# Fitting a helical minibinder to PhnH

How can a small protein cover a hydrophobic patch while also satisfying the charged side chains and backbone polar groups around it? That is the problem posed by this site on PhnH, a protein of the phosphonate C-P lyase system from Pseudomonadota.

Target sequence: MPMRSLAQQFEDPIHDAQLAFRELLTALSRPGTVVKLRQPLGSPHPLNGTMAAIALTLVDGDCPTWLSRSIAMKEVRDYLHLHTNALLTAAPETASLAFVGDAADLPSLSCFHPGEAACPDKATTVVIRLPSLSGGRTITLSGPGIEATAAIDPAGLPDWFWPEWKKNAATYPLGVDVFLIDDAQVIGLPRSTKADW

Starting minibinder, 77 residues: MSEEQYRIALGLLLKFLRRFGKKNPKEFQEAIKRLRESGDVEALKSIAEKLGEEDDAIKEAVIEEVEELEELRRRSR

The two are predicted to dock like this:
Amino acid sequence: MPMRSLAQQFEDPIHDAQLAFRELLTALSRPGTVVKLRQPLGSPHPLNGTMAAIALTLVDGDCPTWLSRSIAMKEVRDYLHLHTNALLTAAPETASLAFVGDAADLPSLSCFHPGEAACPDKATTVVIRLPSLSGGRTITLSGPGIEATAAIDPAGLPDWFWPEWKKNAATYPLGVDVFLIDDAQVIGLPRSTKADW
Amino acid sequence: MSEEQYRIALGLLLKFLRRFGKKNPKEFQEAIKRLRESGDVEALKSIAEKLGEEDDAIKEAVIEEVEELEELRRRSR
């Protein structure tokens, strides 16, 4: 088998996924906190280890996963099928998980599934890879899980992102949740988080 | 701790737990429904015990995260 489809997942698939889940939950429960995410043993280009870790932790064979064009290569699809039995969809509005390999590929947040009030797990969790989680425009965050305010400055988001996030947050308890990632770290933006800029 | 924080944690936990449901799909789905609707974790704990007969790591992961969610719920009330 060619190397492209044999990249290894976590060294300890259950325990490492549990630890990664706790890291992701910390990021989502304390919005704006930069959290280091444990890495799998390998991942297929162009997935980085951070994105692969999230997929290995949250993707399953029953709820659809959407991949942006920059990462929808055969090698990535094969990896997800092998390790998670992923159900891949071309329809972002049905997605439980959405992986955006490059911020330039990010569609409007309104393209995803905003969920249902009784089902907090039906809204899309959107994972967005950025060139850096720092050095961009300063955004002030507030809301549950934040003591007073917190500041983040992620680089590489399109100019329209924060206005769309404001609309998303205004629909609480509906809305998508977002993880902003780089090559090692995660920032969580749950649908309850308000942003000012 | 707030109700919003509990619901965020519940939503992410439910996505994580789906990784373990394939062995007993009907029972697991019903346990997930009970957790979603009422916070009733006992069916999930029972399923975790059955999973532990074949893989202690799966049992440990499910029970630990379900117990953390119960504690968060108590704090949100």

All structures here are computer models, and all effects on binding are predicted from them rather than measured. Each mutant is compared with the parent, the best design up to that point.

## F16L, R19L and K22Q

What happens with two leucines in binder helix 1, F16L and R19L, plus K22Q in the following loop?

Result: A large predicted loss, so the parent stays. Its Phe16 lies against target Ala17, Gln18, Phe21 and Thr57, and its Arg19 hydrogen-bonds to the backbone of target Leu56, while Lys22 only grazes the surface. Leucine offers neither a ring nor a side-chain donor, which may matter, but the mutant cannot be placed reliably on the target.

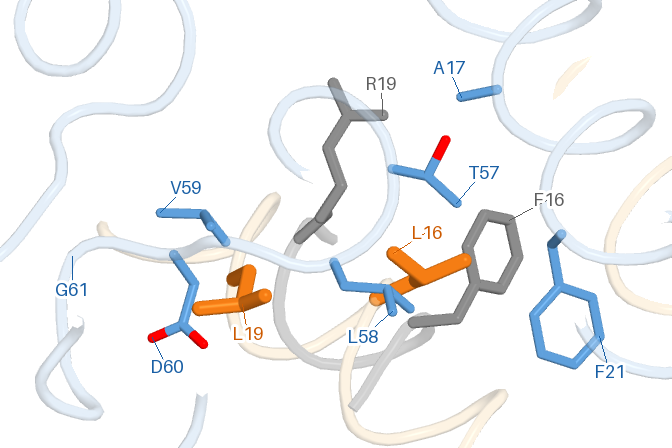
R19L and F16L overlaid on the parent's pose, with old side chains gray, new ones orange, and target residues, including Phe21 and Thr57, blue. Dashes in these pictures mark polar contacts in a single prediction; the description keeps to bonds found in a majority of the models.

## Q5D and A57I

How does the binder fare with Q5D in helix 1 and A57I in helix 4?

Result: Predicted affinity decreases, and both are dropped. Gln5 touches target Pro144 and Gly145, whereas the shorter, charged Asp5 reaches only the proline. Ile57 keeps alanine's contact with target Ile14 and adds His15, but binder Phe20 leaves Ile14 for target Thr57. Either substitution could be responsible.

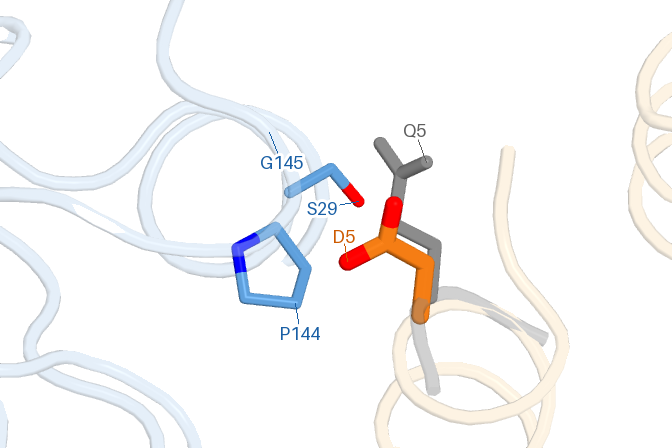
Q5D beside target Ser29, Pro144 and Gly145.

## I8N and L72M

What follows from a polar side chain in helix 1, I8N, together with L72M in helix 4?

Result: The pair is predicted to stabilize the complex, and this mutant becomes the parent. Ile8 rests against target Leu28, Pro190 and Arg191; Asn8 keeps Pro190 and hydrogen-bonds to target Ser192. An amide plausibly suits this polar edge of the hydrophobic patch. Neither residue at binder position 72 holds a steady contact here, although L72M may still contribute.

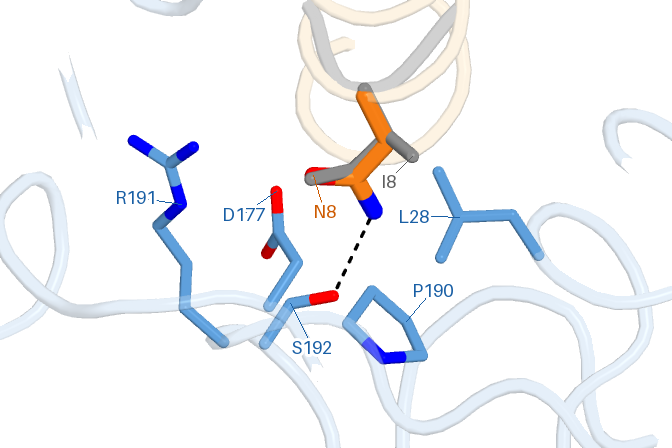
I8N among target Leu28, Pro190, Arg191 and Ser192.

## N8I, I47L and L69M

What if N8I restores the isoleucine, alongside I47L in helix 3 and L69M in helix 4?

Result: The mutant underperforms in silico and is set aside. Ile8 regains target Leu28 but gives up the Ser192 hydrogen bond. Binder position 47 stays off the interface, and Met69 merely brushes target Leu25. This strengthens the case for Asn8 without isolating it.

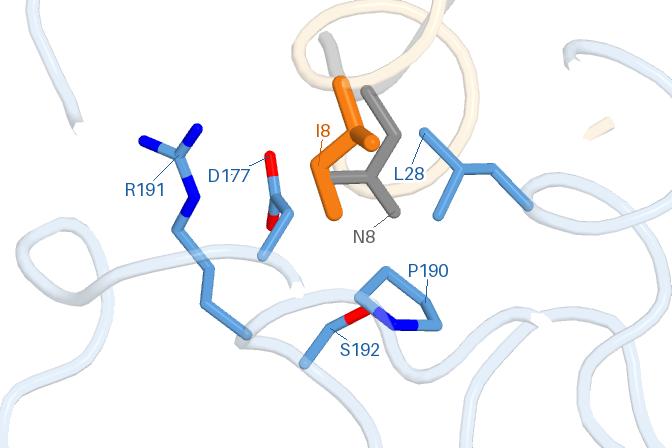
N8I near target Leu28, Pro190 and Ser192.

## L14K and E64Q

Does it matter if L14K adds a positive charge to helix 1 while E64Q removes a negative one from helix 4?

Result: Predicted affinity decreases sharply, and the parent stands. Lys14 touches target Asp121, as leucine does, and adds a salt bridge to it. However, Gln64 loses glutamate's hydrogen bond to target Gln18 and salt bridge to Arg22, and binder Arg7 lets go of target Ala117 and Pro120. The new ion pair apparently cannot compensate.

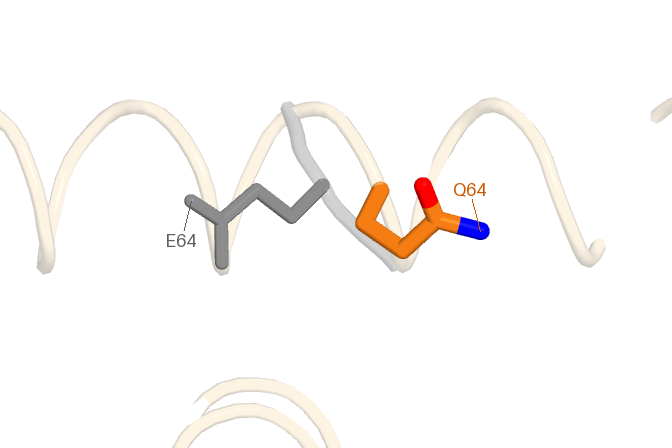
E64Q with the parent overlaid on the mutant's pose and no target residue near enough to draw.

## K22F and A61G

What should we expect from K22F in the loop and A61G in helix 4?

Result: They are expected to hurt considerably, and neither is kept. Phe22 loses the contact that the current parent's Lys22 makes with target Asn85. Ala61 sits against target Gln18, which Gly61 hardly reaches, and binder Glu64 loses its hydrogen bond to that glutamine. Glycine's flexibility may also loosen the helix.

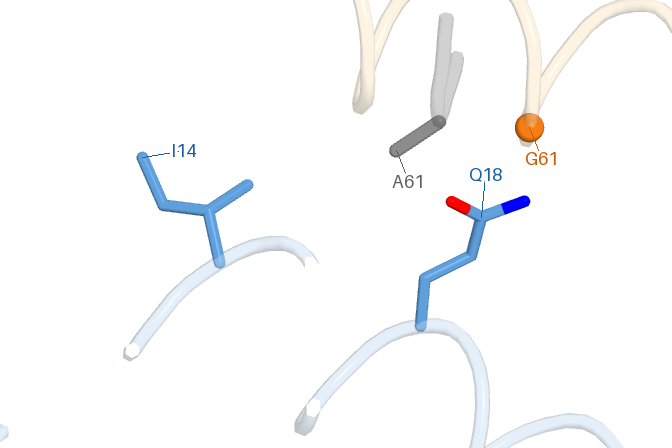
A61G next to target Ile14 and Gln18.

## G11N, R19L and R36V

How does the complex respond to G11N and R19L in helix 1, with R36V in helix 2?

Result: The trio is predicted to destabilize it greatly and is discarded. The binder sits differently, with Asn11 against target Pro120, which glycine only skims. Leu19 trades arginine's contacts with target Leu56 and Thr57 for Leu58, Cys63 and Leu97. Val36 loses both the contact with target Cys119 and the salt bridge to Asp121. The altered pose makes individual effects hard to separate.

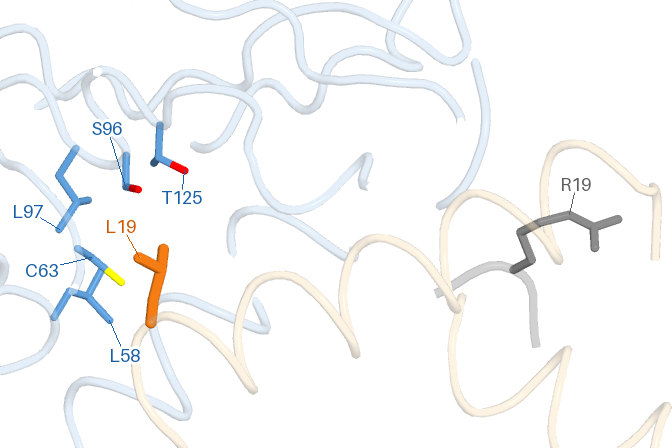
R19L near target Leu58, Cys63 and Leu97, with the parent overlaid on the mutant's pose.

## Q5R and R7Y

What comes of relocating an arginine along helix 1 through Q5R and R7Y?

Result: A large predicted loss leaves the parent in place. Arg5 retains glutamine's contacts with target Pro144 and Gly145 but approaches target Arg30, probably causing repulsion. Arg7 hydrogen-bonds to the target backbone at Ala117 and Pro173 and leans on Pro120; Tyr7 holds no lasting contact. Those bonds may be worth more than relieving Arg7's closeness to the positive target Arg191.

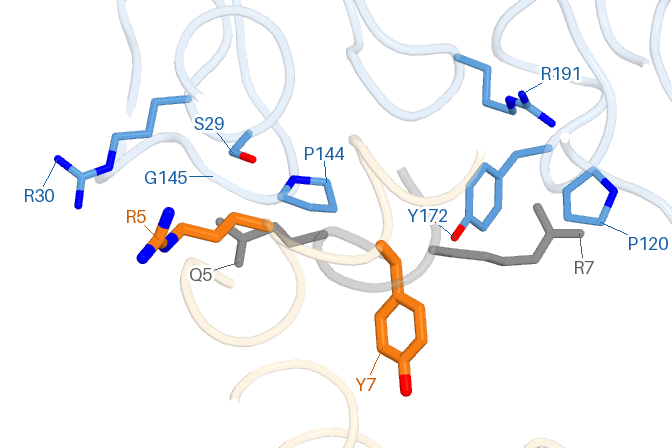
R7Y and Q5R with target Arg30, Pro120, Pro144 and Arg191.

## E4S and K15Q

Suppose E4S and K15Q neutralize two charges in helix 1: which way does the prediction move?

Result: Predicted affinity decreases steeply, so neither goes forward. Ser4 keeps target Tyr172 but loses Pro144. Lys15 hydrogen-bonds to target Thr125 and the backbone of Ser96 and Ala123, whereas Gln15 turns to the backbone of target Leu58. Binder Asn8 also loses its Ser192 bond. Lysine's reach and ammonium group seem well matched to that cluster of acceptors.

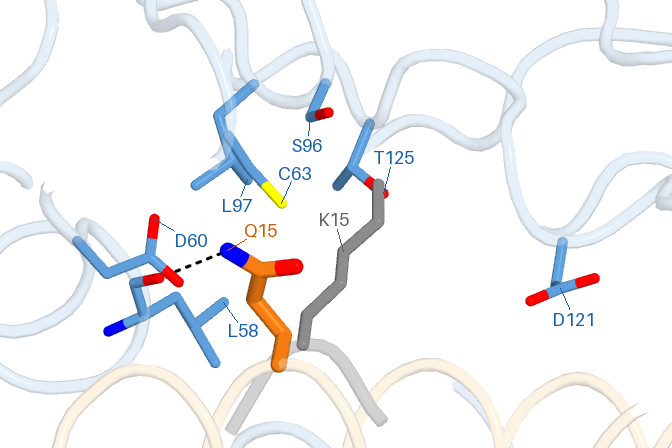
K15Q among target Leu58, Ser96, Leu97 and Thr125.

## L12K and F16V

What do L12K and F16V, about a turn apart on helix 1, do together?

Result: The mutant underperforms badly in silico and is dropped, with no dependable binding pose. The parent's Leu12 nestles among target Phe21, Leu24, Leu25, Leu28, Leu58 and Phe179. Burying a charge there would probably be costly, and valine is too small to cover the surface beneath binder Phe16.

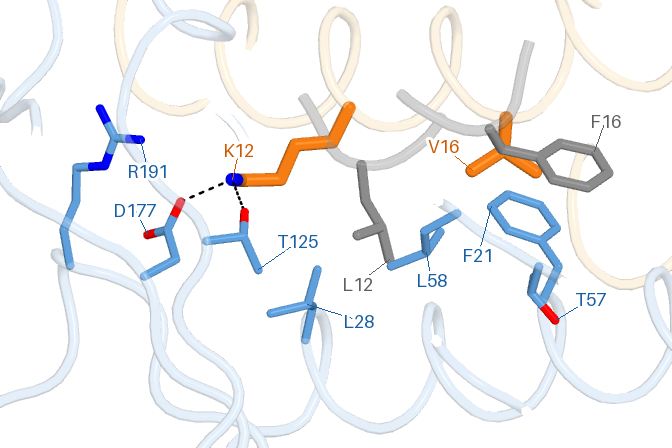
L12K and F16V with target Phe21, Leu28, Thr57 and Leu58.

## G11K and R36L

How about introducing a positive charge in helix 1, G11K, and removing one from helix 2, R36L?

Result: The combination is expected to hurt greatly, and the parent remains. Where glycine scarcely meets the target, Lys11 hydrogen-bonds to target Thr125 and the Ala123 backbone and forms a salt bridge with Asp177, though close to Arg191. Meanwhile Leu36 loses target Cys119 and Asp121, and binder Arg7 loses target Ala117 and Pro120. New bonds have to be weighed against those that disappear.

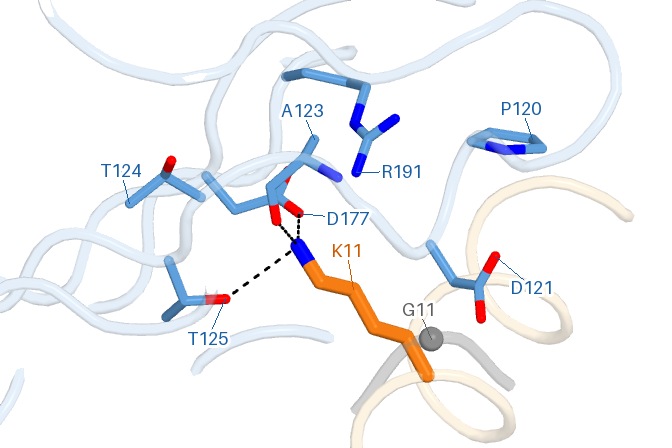
G11K among target Ala123, Thr125, Asp177 and Arg191.

## R19E and R36M

What is the effect of replacing arginines in helices 1 and 2 through R19E and R36M?

Result: They are predicted to destabilize the complex severely and are not retained. No trustworthy pose emerges, so only the old contacts guide us. Glutamate cannot donate Arg19's hydrogen bond to the target Leu56 backbone and might repel target Asp60. Methionine cannot reproduce Arg36's salt bridge to target Asp121.

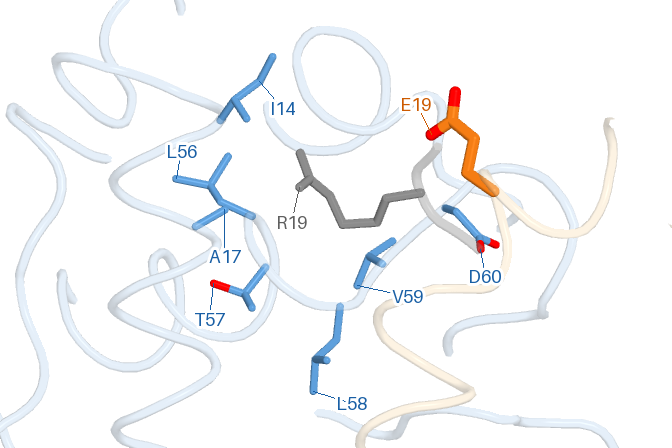
R19E beside target Leu56, Thr57 and Asp60.

## L10R and L12E

And if two leucines of helix 1 take opposite charges, L10R and L12E?

Result: A large predicted loss, with no well-defined pose; the parent is unchanged. Its Leu10 lies on target Pro120, and its Leu12 occupies the hydrophobic pocket. Both charge signs at position 12 now accompany large losses, suggesting a need for a nonpolar residue, although each comes with another substitution.

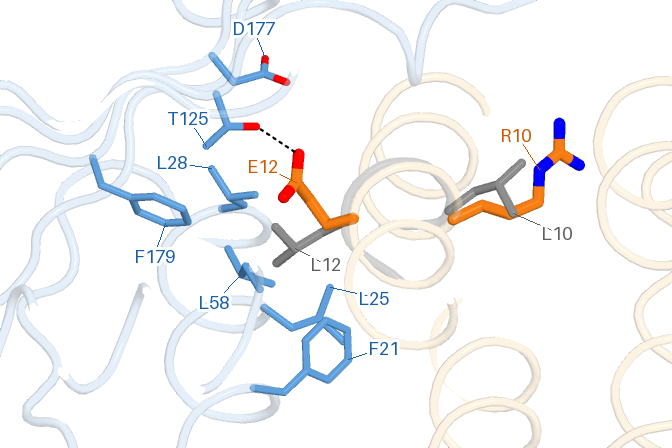
L12E and L10R with target Phe21, Leu25, Leu28, Leu58 and Phe179.

## Q5N, F16Y and E65S

Where do Q5N and F16Y in helix 1, plus E65S in helix 4, take the design?

Result: Predicted affinity increases, and all three enter the new parent. Asn5 leaves target Pro144 and Gly145 to hydrogen-bond with the Ser29 backbone. Tyr16 loses target Ala17 but keeps a ring against Gln18, Phe21 and Thr57. Ser65 preserves the hydrogen bond to target Gln18 and the contact with Phe21, while surrendering the salt bridge to Arg22.

Binder Glu64 also releases Gln18 and Arg22, but Glu68 now pairs with that arginine. Binder Arg18 and Arg19 add hydrogen bonds to target Ser96 and the Thr57 backbone, respectively. This polar rearrangement may explain the gain, which cannot be assigned to one substitution.

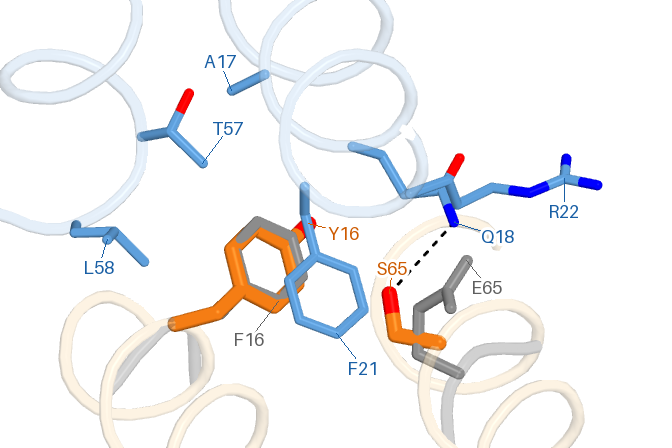
F16Y and E65S facing target Gln18, Phe21, Arg22 and Thr57.

## F20Y and L69M

What do we get from F20Y in helix 1 and L69M in helix 4?

Result: Predicted affinity is essentially unchanged, so the parent is kept. Its Phe20 and Leu69 make no persistent target contact, and Tyr20 and Met69 only graze target Ile14 and Leu25, respectively. Both positions appear peripheral.

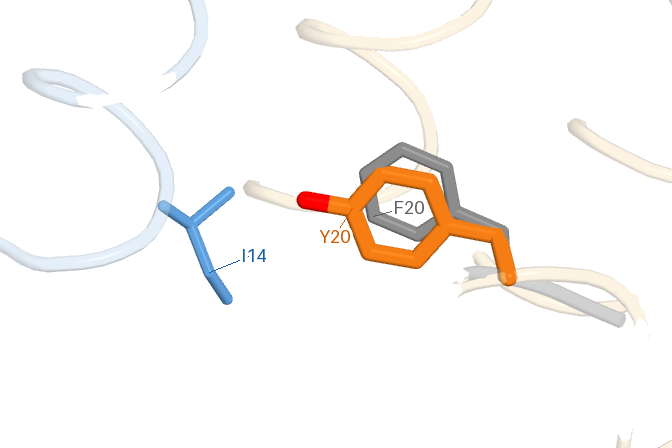
F20Y near target Ile14.

## What PhnH wants from a binder

The best design carries Q5N, I8N, F16Y, E65S and L72M, and far outperforms the starting design in silico.

Final sequence: MSEENYRNALGLLLKYLRRFGKKNPKEFQEAIKRLRESGDVEALKSIAEKLGEEDDAIKEAVIESVEELEEMRRRSR

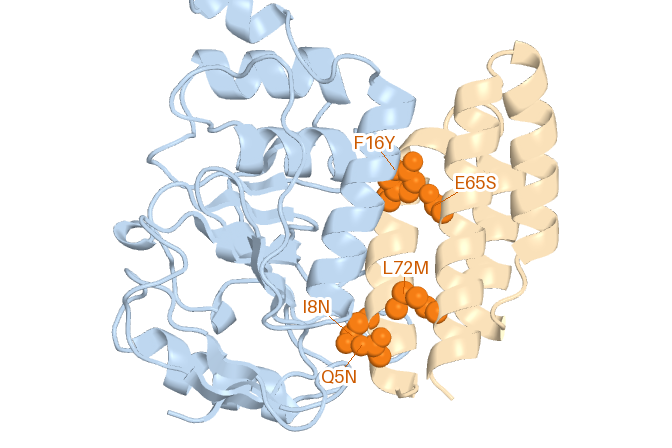
The final complex, with the target pale blue, the binder pale orange and side chains that differ from the start as orange spheres.

Because the substitutions come in groups, preferences at individual positions are inferences. The predictions favor an interface built on binder helix 1, with nonpolar Leu12 in the hydrophobic pocket and an aromatic residue at position 16 against target Phe21. Around this core they favor short, neutral amides, Asn5 and Asn8, bonding to target Ser29 and Ser192. Long, positive side chains serve the polar rim: binder Arg7, Lys15 and Arg19 donate hydrogen bonds to the target backbone, while Arg18 and Arg36 pair with target Asp121.

On helix 4, the favored arrangement has Ala57 and Ile58 against target Ile14, Ala61 and Ser65 at target Gln18, Met72 on target Leu25, and a carboxylate within reach of target Arg22. The predictions argue against charge at binder positions 5 and 12, smaller aliphatic residues at 16, glycine at 61, and giving up Arg7, Lys15, Arg19 or Arg36, even in exchange for new contacts elsewhere.